Interviewer: We have a nanobody, numbered sequentially along its chain, set against an adenylate cyclase from Methanomicrobia, possibly one domain of it. The sequences first.
Target: MIEVEIKAPAGRAELTRKLSQLGAVFEKKVWQIDSYYNAPHRDFKDTDEALRLREQGSRIYMTYKGKKLDPLSKTRKEVEVEVGDRDKMEDILISLGFKKTLDVIKERQIYHYKGAEICLDRVEELGEFVEVEAIAENQKEIGAKRDEVITILRELGVRGDLIRESYLEMLLQKQQ
Starting nanobody: EVQLVESGGGLVQAGGSLRLSCVASGITIKNRPMAWYRQPPGNERDWVATIYDVRNKYADSVKGRFTVSRDNAKNTLYLQMNSLEPEDTATYYCWDYSLEIWGQGTLVTVSS

Structure prediction before any mutation:
Amino acid sequence: MIEVEIKAPAGRAELTRKLSQLGAVFEKKVWQIDSYYNAPHRDFKDTDEALRLREQGSRIYMTYKGKKLDPLSKTRKEVEVEVGDRDKMEDILISLGFKKTLDVIKERQIYHYKGAEICLDRVEELGEFVEVEAIAENQKEIGAKRDEVITILRELGVRGDLIRESYLEMLLQKQQ
Amino acid sequence: EVQLVESGGGLVQAGGSLRLSCVASGITIKNRPMAWYRQPPGNERDWVATIYDVRNKYADSVKGRFTVSRDNAKNTLYLQMNSLEPEDTATYYCWDYSLEIWGQGTLVTVSS
């Protein structure tokens, strides 16, 4: 599965009203605690990869994200699996030589609209953002899915510059 | 049952200091991701500081003035607030990310 995503700065209050007006379906509000790790044998900063353990309520997800595949969007191959125990999974990673990079902590509101997922995020240290995501089955679909995402952003009235960096990348830049 | 109980709020003049405490019962707070939030009068709760693993995090408006810490032996989370300003006036809340529970809050009023 290929995640086709575009992120932009956005005020949550304004977009919440807009999503309601458009008839978007609210799913849930969650806190996500995302811990990121770097490999012992290659530097994910250089290879443009990511490895994450996500805690969301009582559920834990391990996610691998490959390098960006599209010059205009944050599009990556994504492989995700639920795991039963966050601390034991972290112990496995550390035992294999992975090193923890940092945590990204956010409050996320999730909506669905026209087959896309829309997330309104408040990210600790970074501020408020909107992410619109659609799933491409293969590389041939990336362009069409990106156009769908851009159309939805226009309907939401999003005015800010589009962001290709992940929250992890943004936090790493801010630490510098 | 799990409870978070904040204390240490009060009236303080601008430039002053306070230390807030959040005593936990029913859980051990060691290594848990926890935070302080504040709610100014008539506004939403705003994130203030987070204590977790790699490093503590602070909102830009409090960075350099506030410090979050914990005392595992007392099962207590602290917020040391220095150089207080009138815009720091709010009810301050303790938050546990994993259980998604709030404390009752403690009011801090900073006068000119």
């Amino acid at each position: 599965m290929i995640e086709v995503e575009i992120k932009a700065p956005a005020g949550r209050a304004e977009l919440t009203r807009k999503l309601s007006q458009l008839g978007a379906v609210f799913e849930k509000k969650v806190w996500q605690i995302d811990s990121y790790y770097n490999a012992p044998h290659r530097d994910f900063k250089d290879t443009d990869e990511a490895l994450r353990l996500r805690e969301q309520g009582s559920r834990i997800y391990m996610t691998y994200k490959g390098k960006k595949l599209d010059p205009l969007s944050k599009t990556r191959k994504e492989v995700e699996v639920e795991v039963g125990d966050r601390d034991k999974m972290e112990d496995i990673l550390i035992s294999l030589g992975f090193k923890k990079t940092l945590d990204v902590i956010k409050e996320r509101q999730i909506y669905h609209y026209k087959g896309a997922e829309i997330c309104l995020d408040r990210v600790e240290e970074l501020g408020e953002f909107v992410e619109v995501e659609a799933i491409a089955e293969n590389q041939k679909e990336i362009g069409a899915k990106r156009d769908e995402v851009i159309t939805i952003l226009r309907e939401l009235g999003v005015r800010g510059d589009l962001i290709r960096e992940s929250y992890l990348e943004m936090l790493l830049q801010k630490q510098q | 049952e799990v409870q978070l109980v904040e204390s240490g709020g009060g009236l303080v003049q601008a430039g002053g200091s306070l230390r807030l405490s959040c005593v936990a019962s029913g859980i051990t707070i060691k290594n848990r991701p926890m935070a302080w939030y504040r709610q100014p009068p008539g506004n939403e709760r705003d994130w203030v500081a987070t204590i977790y693993d790699v490093r503590n995090k602070y909102a830009d408006s409090v960075k350099g003035r506030f410090t979050v810490s914990r005392d595992n032996a007392k099962n207590t989370l602290y917020l040391q607030m220095n150089s207080l300003e009138p815009e720091d006036t709010a009810t301050y809340y303790c938050w546990d990310y994993s259980l998604e529970i709030w404390g009752q809050g403690t009011l801090v009023t900073v006068s000119s």
How does the starting design sit?

Designer: One caution: the structures and binding effects discussed here all come from computation, and none has been measured. In the model, CDR2 and CDR3 do most of the work. The binder's W95 and Y97 pack on the target's W31, and Y97 also reaches I33, I105 and E124. In CDR2, T50 hydrogen-bonds to the target's E124, D53 pairs with K100, and R55 and K57 pair with E125. From the framework, E44 pairs with the target's R122, W47 packs against E124 and E125, and D60 pairs with K174. So the target offers a greasy, aromatic patch ringed by charges of both signs.

Interviewer: Take the mutant Y52K/Y97R. In the parent, the binder's Y52 packs on the target's I33 and D103 and hydrogen-bonds to R86, while Y97 packs on W31, I33 and I105 and hydrogen-bonds to E124. Does Y52K/Y97R do anything to predicted binding at all?

Designer: Yes, it is predicted to weaken it severely, so the parent stays. The model no longer places the binder with confidence, leaving no new contacts to read. A likely reason is that two aromatic rings give way to charged chains beside the target's greasy residues, though the pair can't be split.

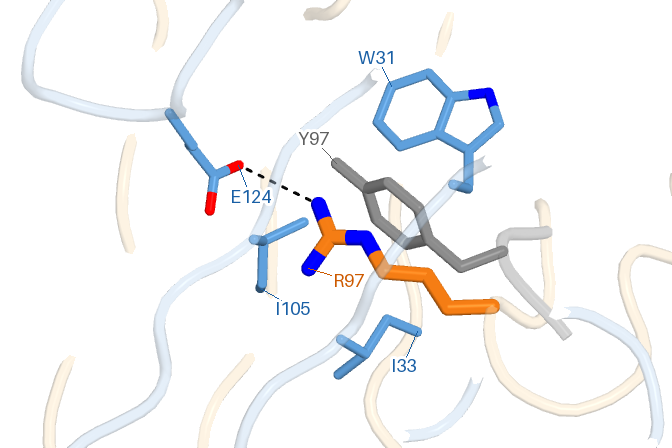
Close-up of Y97R near the target's W31, I33, I105 and E124, with the old side chain gray, the new one orange and the target's residues blue. Here and below, any dashes link polar atoms that lie close in one sampled model; the discussion ignores those that don't recur across predictions.

Interviewer: Next, Y97W/E100R. Y97 has the contacts just described, and the binder's E100 only grazes the target's W31 and G57. Is this mutant worth synthesizing if my goal is tighter predicted binding?

Designer: No, it probably binds far worse, and the parent is kept. Again the predicted placement falls apart. Tryptophan is aromatic but bulkier and lacks tyrosine's hydroxyl, while E100R reverses a charge. Either could be responsible.

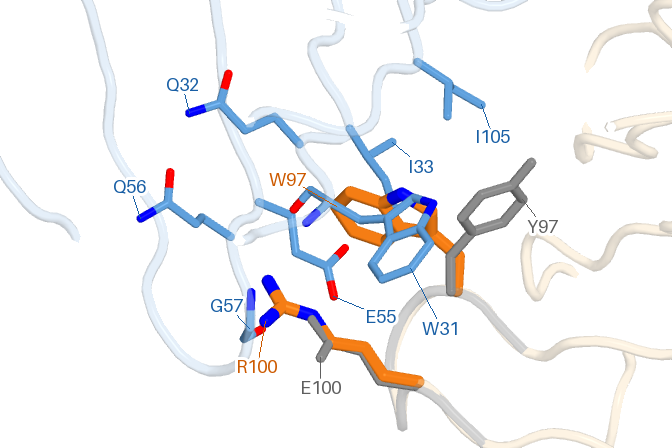
Close-up of Y97W and E100R laid onto the parent's pose, with the target's W31, Q32, I33, E55, Q56, G57 and I105.

Interviewer: Now T50P/Y52V. The binder's T50 hydrogen-bonds to the target's E124, and Y52 touches I33, D103 and R86. Which direction does predicted binding move?

Designer: Downward, and by a large margin in the prediction, so the parent is unchanged. No dependable pose survives. Proline and valine side chains can't hydrogen-bond, so the polar links to E124 and R86 probably go, but the two effects aren't separated.

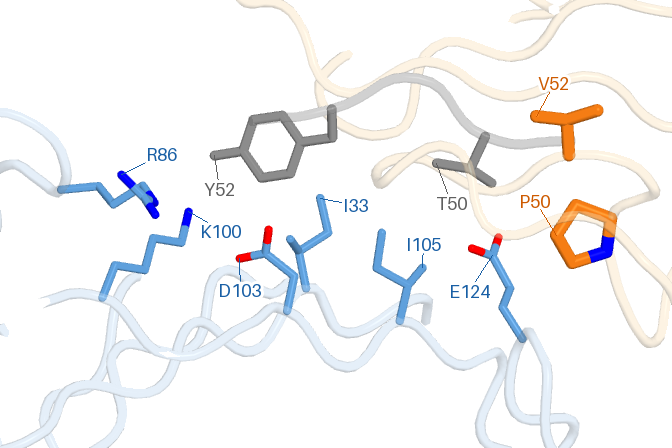
Close-up of T50P and Y52V laid onto the parent's pose, with the target's I33, R86, K100, D103, I105 and E124.

Interviewer: What about Y52H/K57R? Y52 is as before. The binder's K57 hydrogen-bonds to the backbone of the target's D103, and packs on and pairs with E125. Would this mutant be expected to engage the target better than the parent?

Designer: Yes, it is predicted to bind better, and it becomes the new parent. H52 gives up the contacts with I33 and R86 but hydrogen-bonds to D103. R57 forms salt bridges with both D103 and E125 and packs on I105. Elsewhere, E44 adds a salt bridge to the target's R12, and W102 now packs on W31. A likely reason is a positive charge shared between two acids, though the substitutions arrive together.

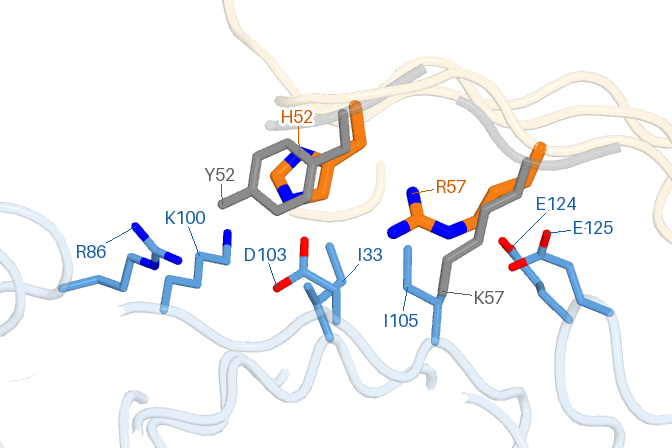
Close-up of Y52H and K57R with the target's I33, R86, K100, D103, I105, E124 and E125.

Interviewer: From that parent, consider D53K/R55K. The binder's D53 pairs with the target's K100 but sits near the like-charged D103, and R55 pairs with E125. Does D53K/R55K do anything to predicted binding at all?

Designer: Yes, the model has it weakening binding drastically, and the parent holds. The pose is lost. D53K reverses a charge while R55K preserves one, but nothing here shows which substitution matters, so the cause stays open.

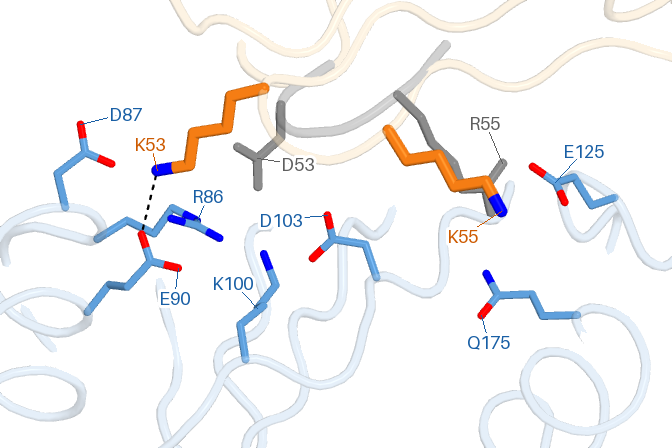
Close-up of D53K and R55K with the target's R86, D87, E90, K100, D103, E125 and Q175.

Interviewer: And R57S/S98F? The binder's R57 bridges the target's D103 and E125 and packs on I105, while S98 hydrogen-bonds to E55. Is it worth synthesizing for tighter predicted binding?

Designer: No, it probably binds much worse, so the parent remains. The model finds no trustworthy arrangement. Serine is short and uncharged, so it can't replace arginine's salt bridges, which is a plausible reason. S98F, a bulky ring in place of a small polar group, may contribute too.

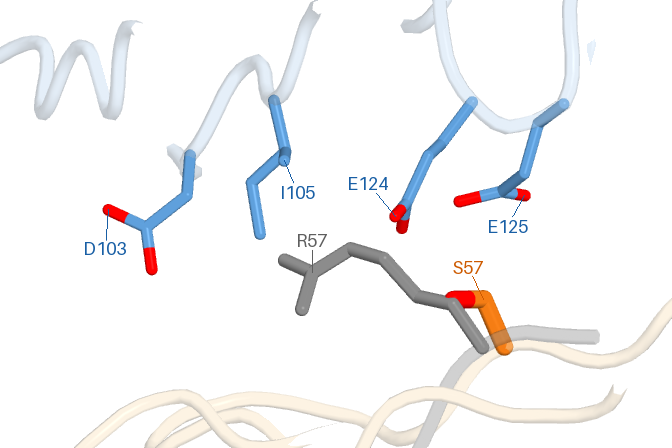
Close-up of R57S with the target's D103, I105, E124 and E125.

Interviewer: Then P33G/L99A. The binder's P33 packs on the target's I33, and L99 has no steady contact with the target. Which direction does predicted binding move?

Designer: Upward, by prediction, and this mutant becomes the parent. G33 only grazes I33, and A99 still touches nothing steadily. But H52 now packs on I33, and S98 trades its bond to E55 for a backbone-to-backbone hydrogen bond with S58. Perhaps the smaller residue at 33 leaves H52 more room; the share owed to L99A is unknown.

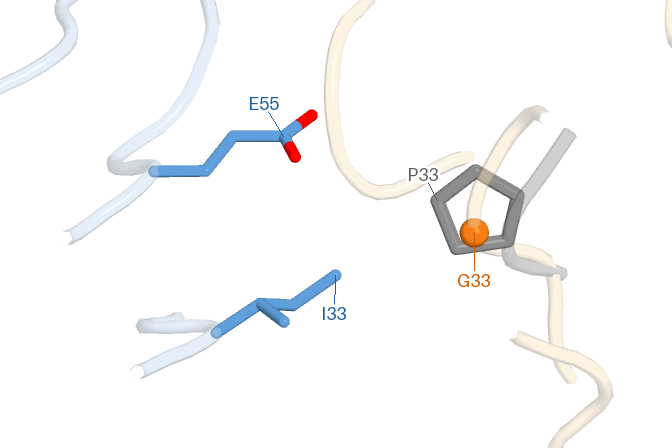
Close-up of P33G with the target's I33 and E55.

Interviewer: Next is V54G/S98K. The binder's V54 has no steady contact, and S98 holds the target's S58 backbone to backbone. Would this mutant be expected to bind better than the parent?

Designer: Yes, it is expected to bind better, and it takes over as parent. G54 still makes no steady contact, and K98 keeps the same backbone bond. The one new contact is H52 hydrogen-bonding to the target's E55. Neither new side chain accounts for the predicted gain through a contact of its own, so the reason is unclear.

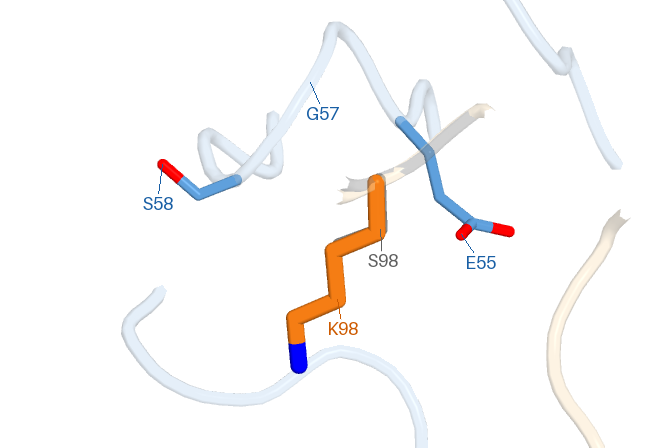
Close-up of S98K with the target's E55, G57 and S58.

Interviewer: With that parent, what of N31G/D53K? The binder's N31 has no steady contact. D53 pairs with the target's K100 but lies near the like-charged E90 and D103. Does the mutant do anything to predicted binding at all?

Designer: Not really; it is predicted to be neutral, so the parent is retained. G31 remains without contact. K53 packs on the target's R86, a like charge, and pairs with D87 instead. One salt bridge apparently replaces another, which would fit a flat result.

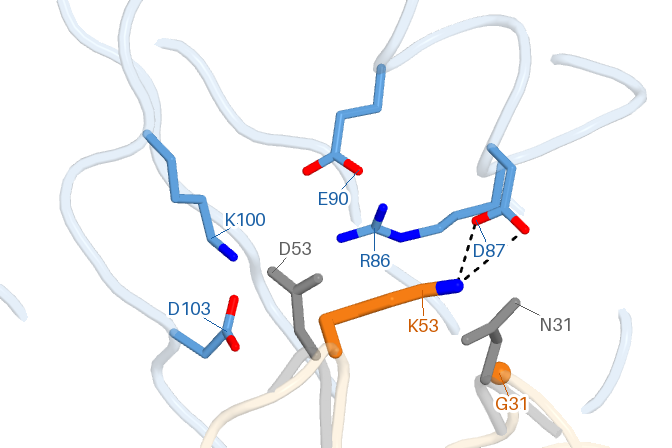
Close-up of D53K with N31G, showing the target's R86, D87, E90, K100 and D103.

Interviewer: And N31G/R55K? N31 is again without contact, and the binder's R55 now merely brushes the target's L102. Is it worth synthesizing for tighter predicted binding?

Designer: Probably not; predicted binding looks unchanged, and the parent stays. G31 makes no steady contact and K55 brushes Q175 instead. The charge is kept and little contact was at stake, which likely explains it.

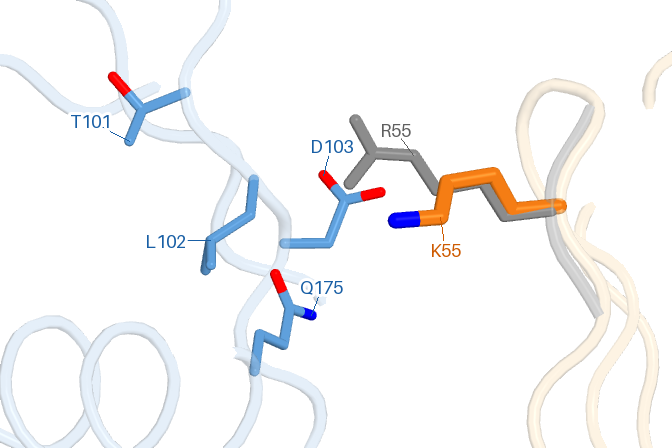
Close-up of R55K with the target's T101, L102, D103 and Q175.

Interviewer: Now H52P/Y97F. The binder's H52 packs on the target's I33 and hydrogen-bonds to E55 and D103. Y97 packs on W31, I33 and I105 and hydrogen-bonds to E124. Which way does predicted binding move?

Designer: Sharply downward in the prediction, so the parent is kept. The confident pose disappears. Phenylalanine keeps the ring but loses the hydroxyl, and proline can't supply histidine's side-chain hydrogen bonds. Lost polar contacts are a fair guess, with the blame unassigned.

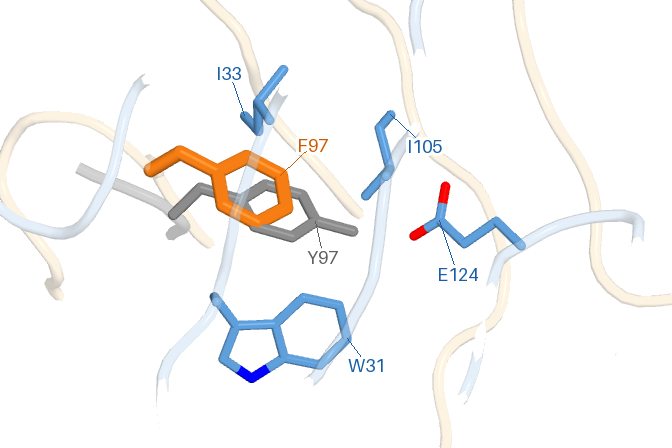
Close-up of Y97F with the target's W31, I33, I105 and E124.

Interviewer: Let's turn to K30S/D53K. The binder's K30 has no steady contact, and D53 pairs with the target's K100 beside E90 and D103. Would this mutant be expected to bind better than the parent?

Designer: No; neither is predicted to bind better, and the parent carries on. S30 also makes no steady contact. K53 again packs on R86 and pairs with D87, so the same exchange of salt bridges probably applies.

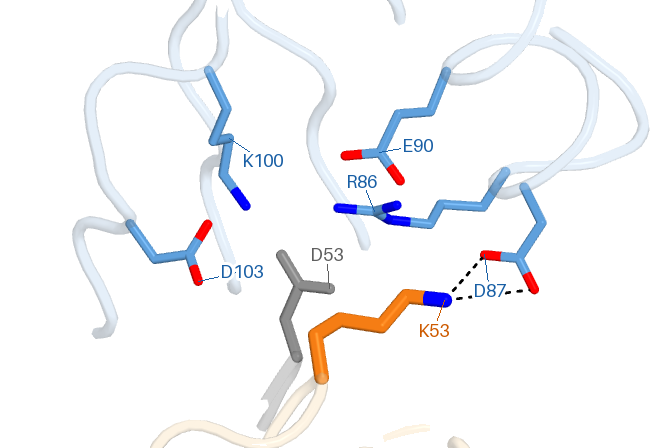
Close-up of D53K with the target's R86, D87, E90, K100 and D103.

Interviewer: What about T50S/R57L? The binder's T50 hydrogen-bonds to the target's E124. R57 pairs with D103 and E125, packs on E125 and hydrogen-bonds to D103's backbone. Does T50S/R57L do anything to predicted binding at all?

Designer: Yes, it is predicted to weaken it greatly, so the parent stands. S50 keeps the bond to E124, while L57 only packs on E125. The binder's D46 gains a salt bridge with R122, evidently without compensating. Uncharged leucine can't pair with the acids, which is the likelier culprit, though not an isolated one.

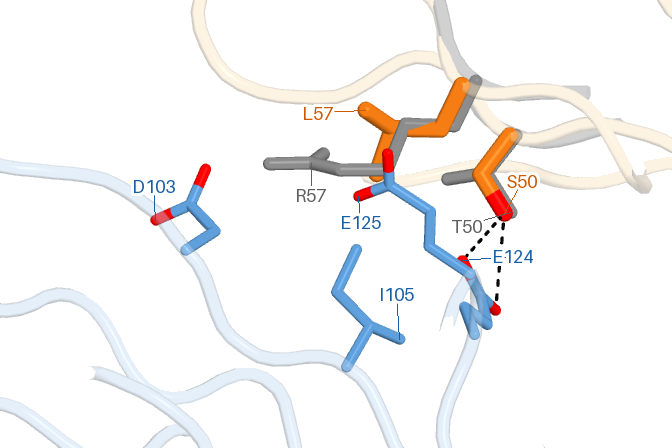
Close-up of T50S and R57L with the target's D103, I105, E124 and E125.

Interviewer: And R55S/E100D? R55 brushes the target's L102, and the binder's E100 packs on G57. Is it worth synthesizing for tighter predicted binding?

Designer: No, it probably binds far worse, and the parent remains. S55 touches nothing steadily, and D100 just grazes W31. Further away, E44 loses R12, R57 loses its salt bridge with D103, and Y37 swaps a hydrogen bond to W31 for one to E124. Those losses fit the predicted drop, but which substitution triggers them is unclear.

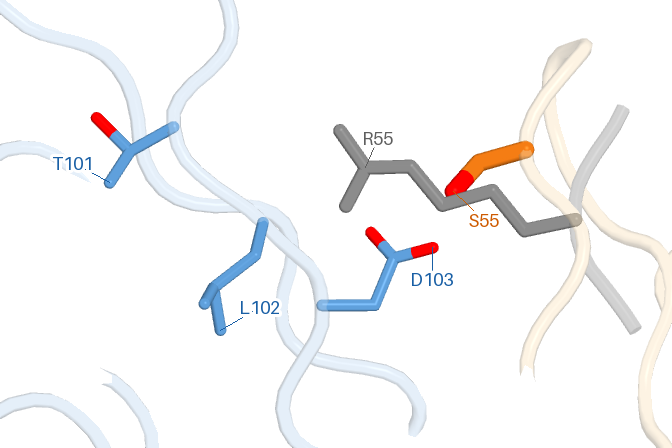
Close-up of R55S with the target's T101, L102 and D103.

Interviewer: Consider D53N/R57M. The binder's D53 pairs with the target's K100, and R57 has the D103 and E125 contacts already described. Which direction does predicted binding move?

Designer: Downward, plainly, according to the model, so the parent is not replaced. N53 only skims R86, E90, K100 and D103. M57 packs on I105 and E125 but has no charge for a salt bridge. Both substitutions remove a charge, a probable reason that doesn't separate them.

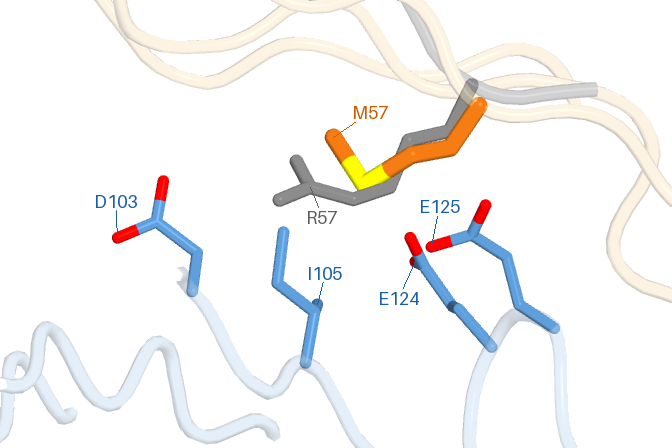
Close-up of R57M with the target's D103, I105, E124 and E125.

Interviewer: Which design comes out ahead overall?

Designer: The V54G/S98K mutant, which also carries Y52H, K57R, P33G and L99A. It is predicted to be far better than the start, with a confident modelled interface.
Best design: EVQLVESGGGLVQAGGSLRLSCVASGITIKNRGMAWYRQPPGNERDWVATIHDGRNRYADSVKGRFTVSRDNAKNTLYLQMNSLEPEDTATYYCWDYKAEIWGQGTLVTVSS

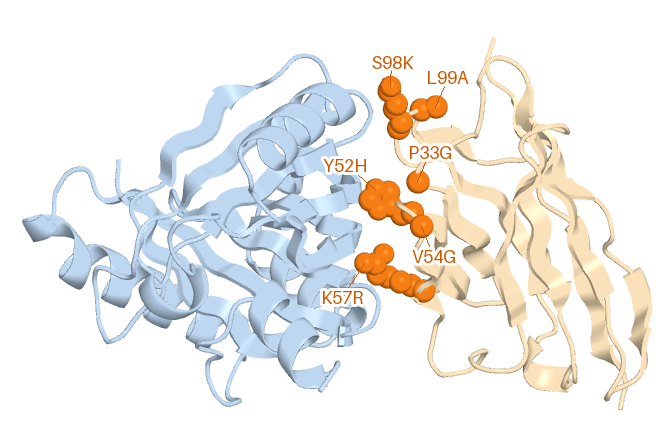
The whole final complex, with the target pale blue, the binder pale orange and the side chains that differ from the start as orange spheres.

Interviewer: So what does this target want from a binder?

Designer: The predictions favor an aromatic core with well-placed charges around it. Keep tyrosine at 97, against the target's W31, I33, I105 and E124: mutants with arginine, tryptophan or phenylalanine there are all predicted to be far worse, though always alongside another substitution. W95 also packs on W31 and is never varied.

At 57, favor a long, positively charged side chain facing D103 and E125. Arginine appears in the improved design, while serine, leucine and methionine all come with predicted losses, again in pairs. At 52, histidine is the favored choice, reaching I33, E55 and D103; lysine, valine and proline appear only in mutants predicted to be far worse. At 50, keep threonine for its bond to E124; proline and serine both appear in poorly predicted pairs, so their own effects are uncertain.

Position 53 is more forgiving: in the later parent, aspartate and lysine look equivalent, each with a salt bridge, while uncharged asparagine appears in a pair predicted to be weaker. Lysine at 55 is also tolerated there, yet D53K and R55K together fare far worse in an earlier parent, so avoid assuming that such swaps add up. Glycine at 33 and 54, alanine at 99 and lysine at 98 come with predicted gains, but their individual merits are unresolved. Above all, the predictions favor keeping the charge at 57 and leaving the tyrosine at 97 alone.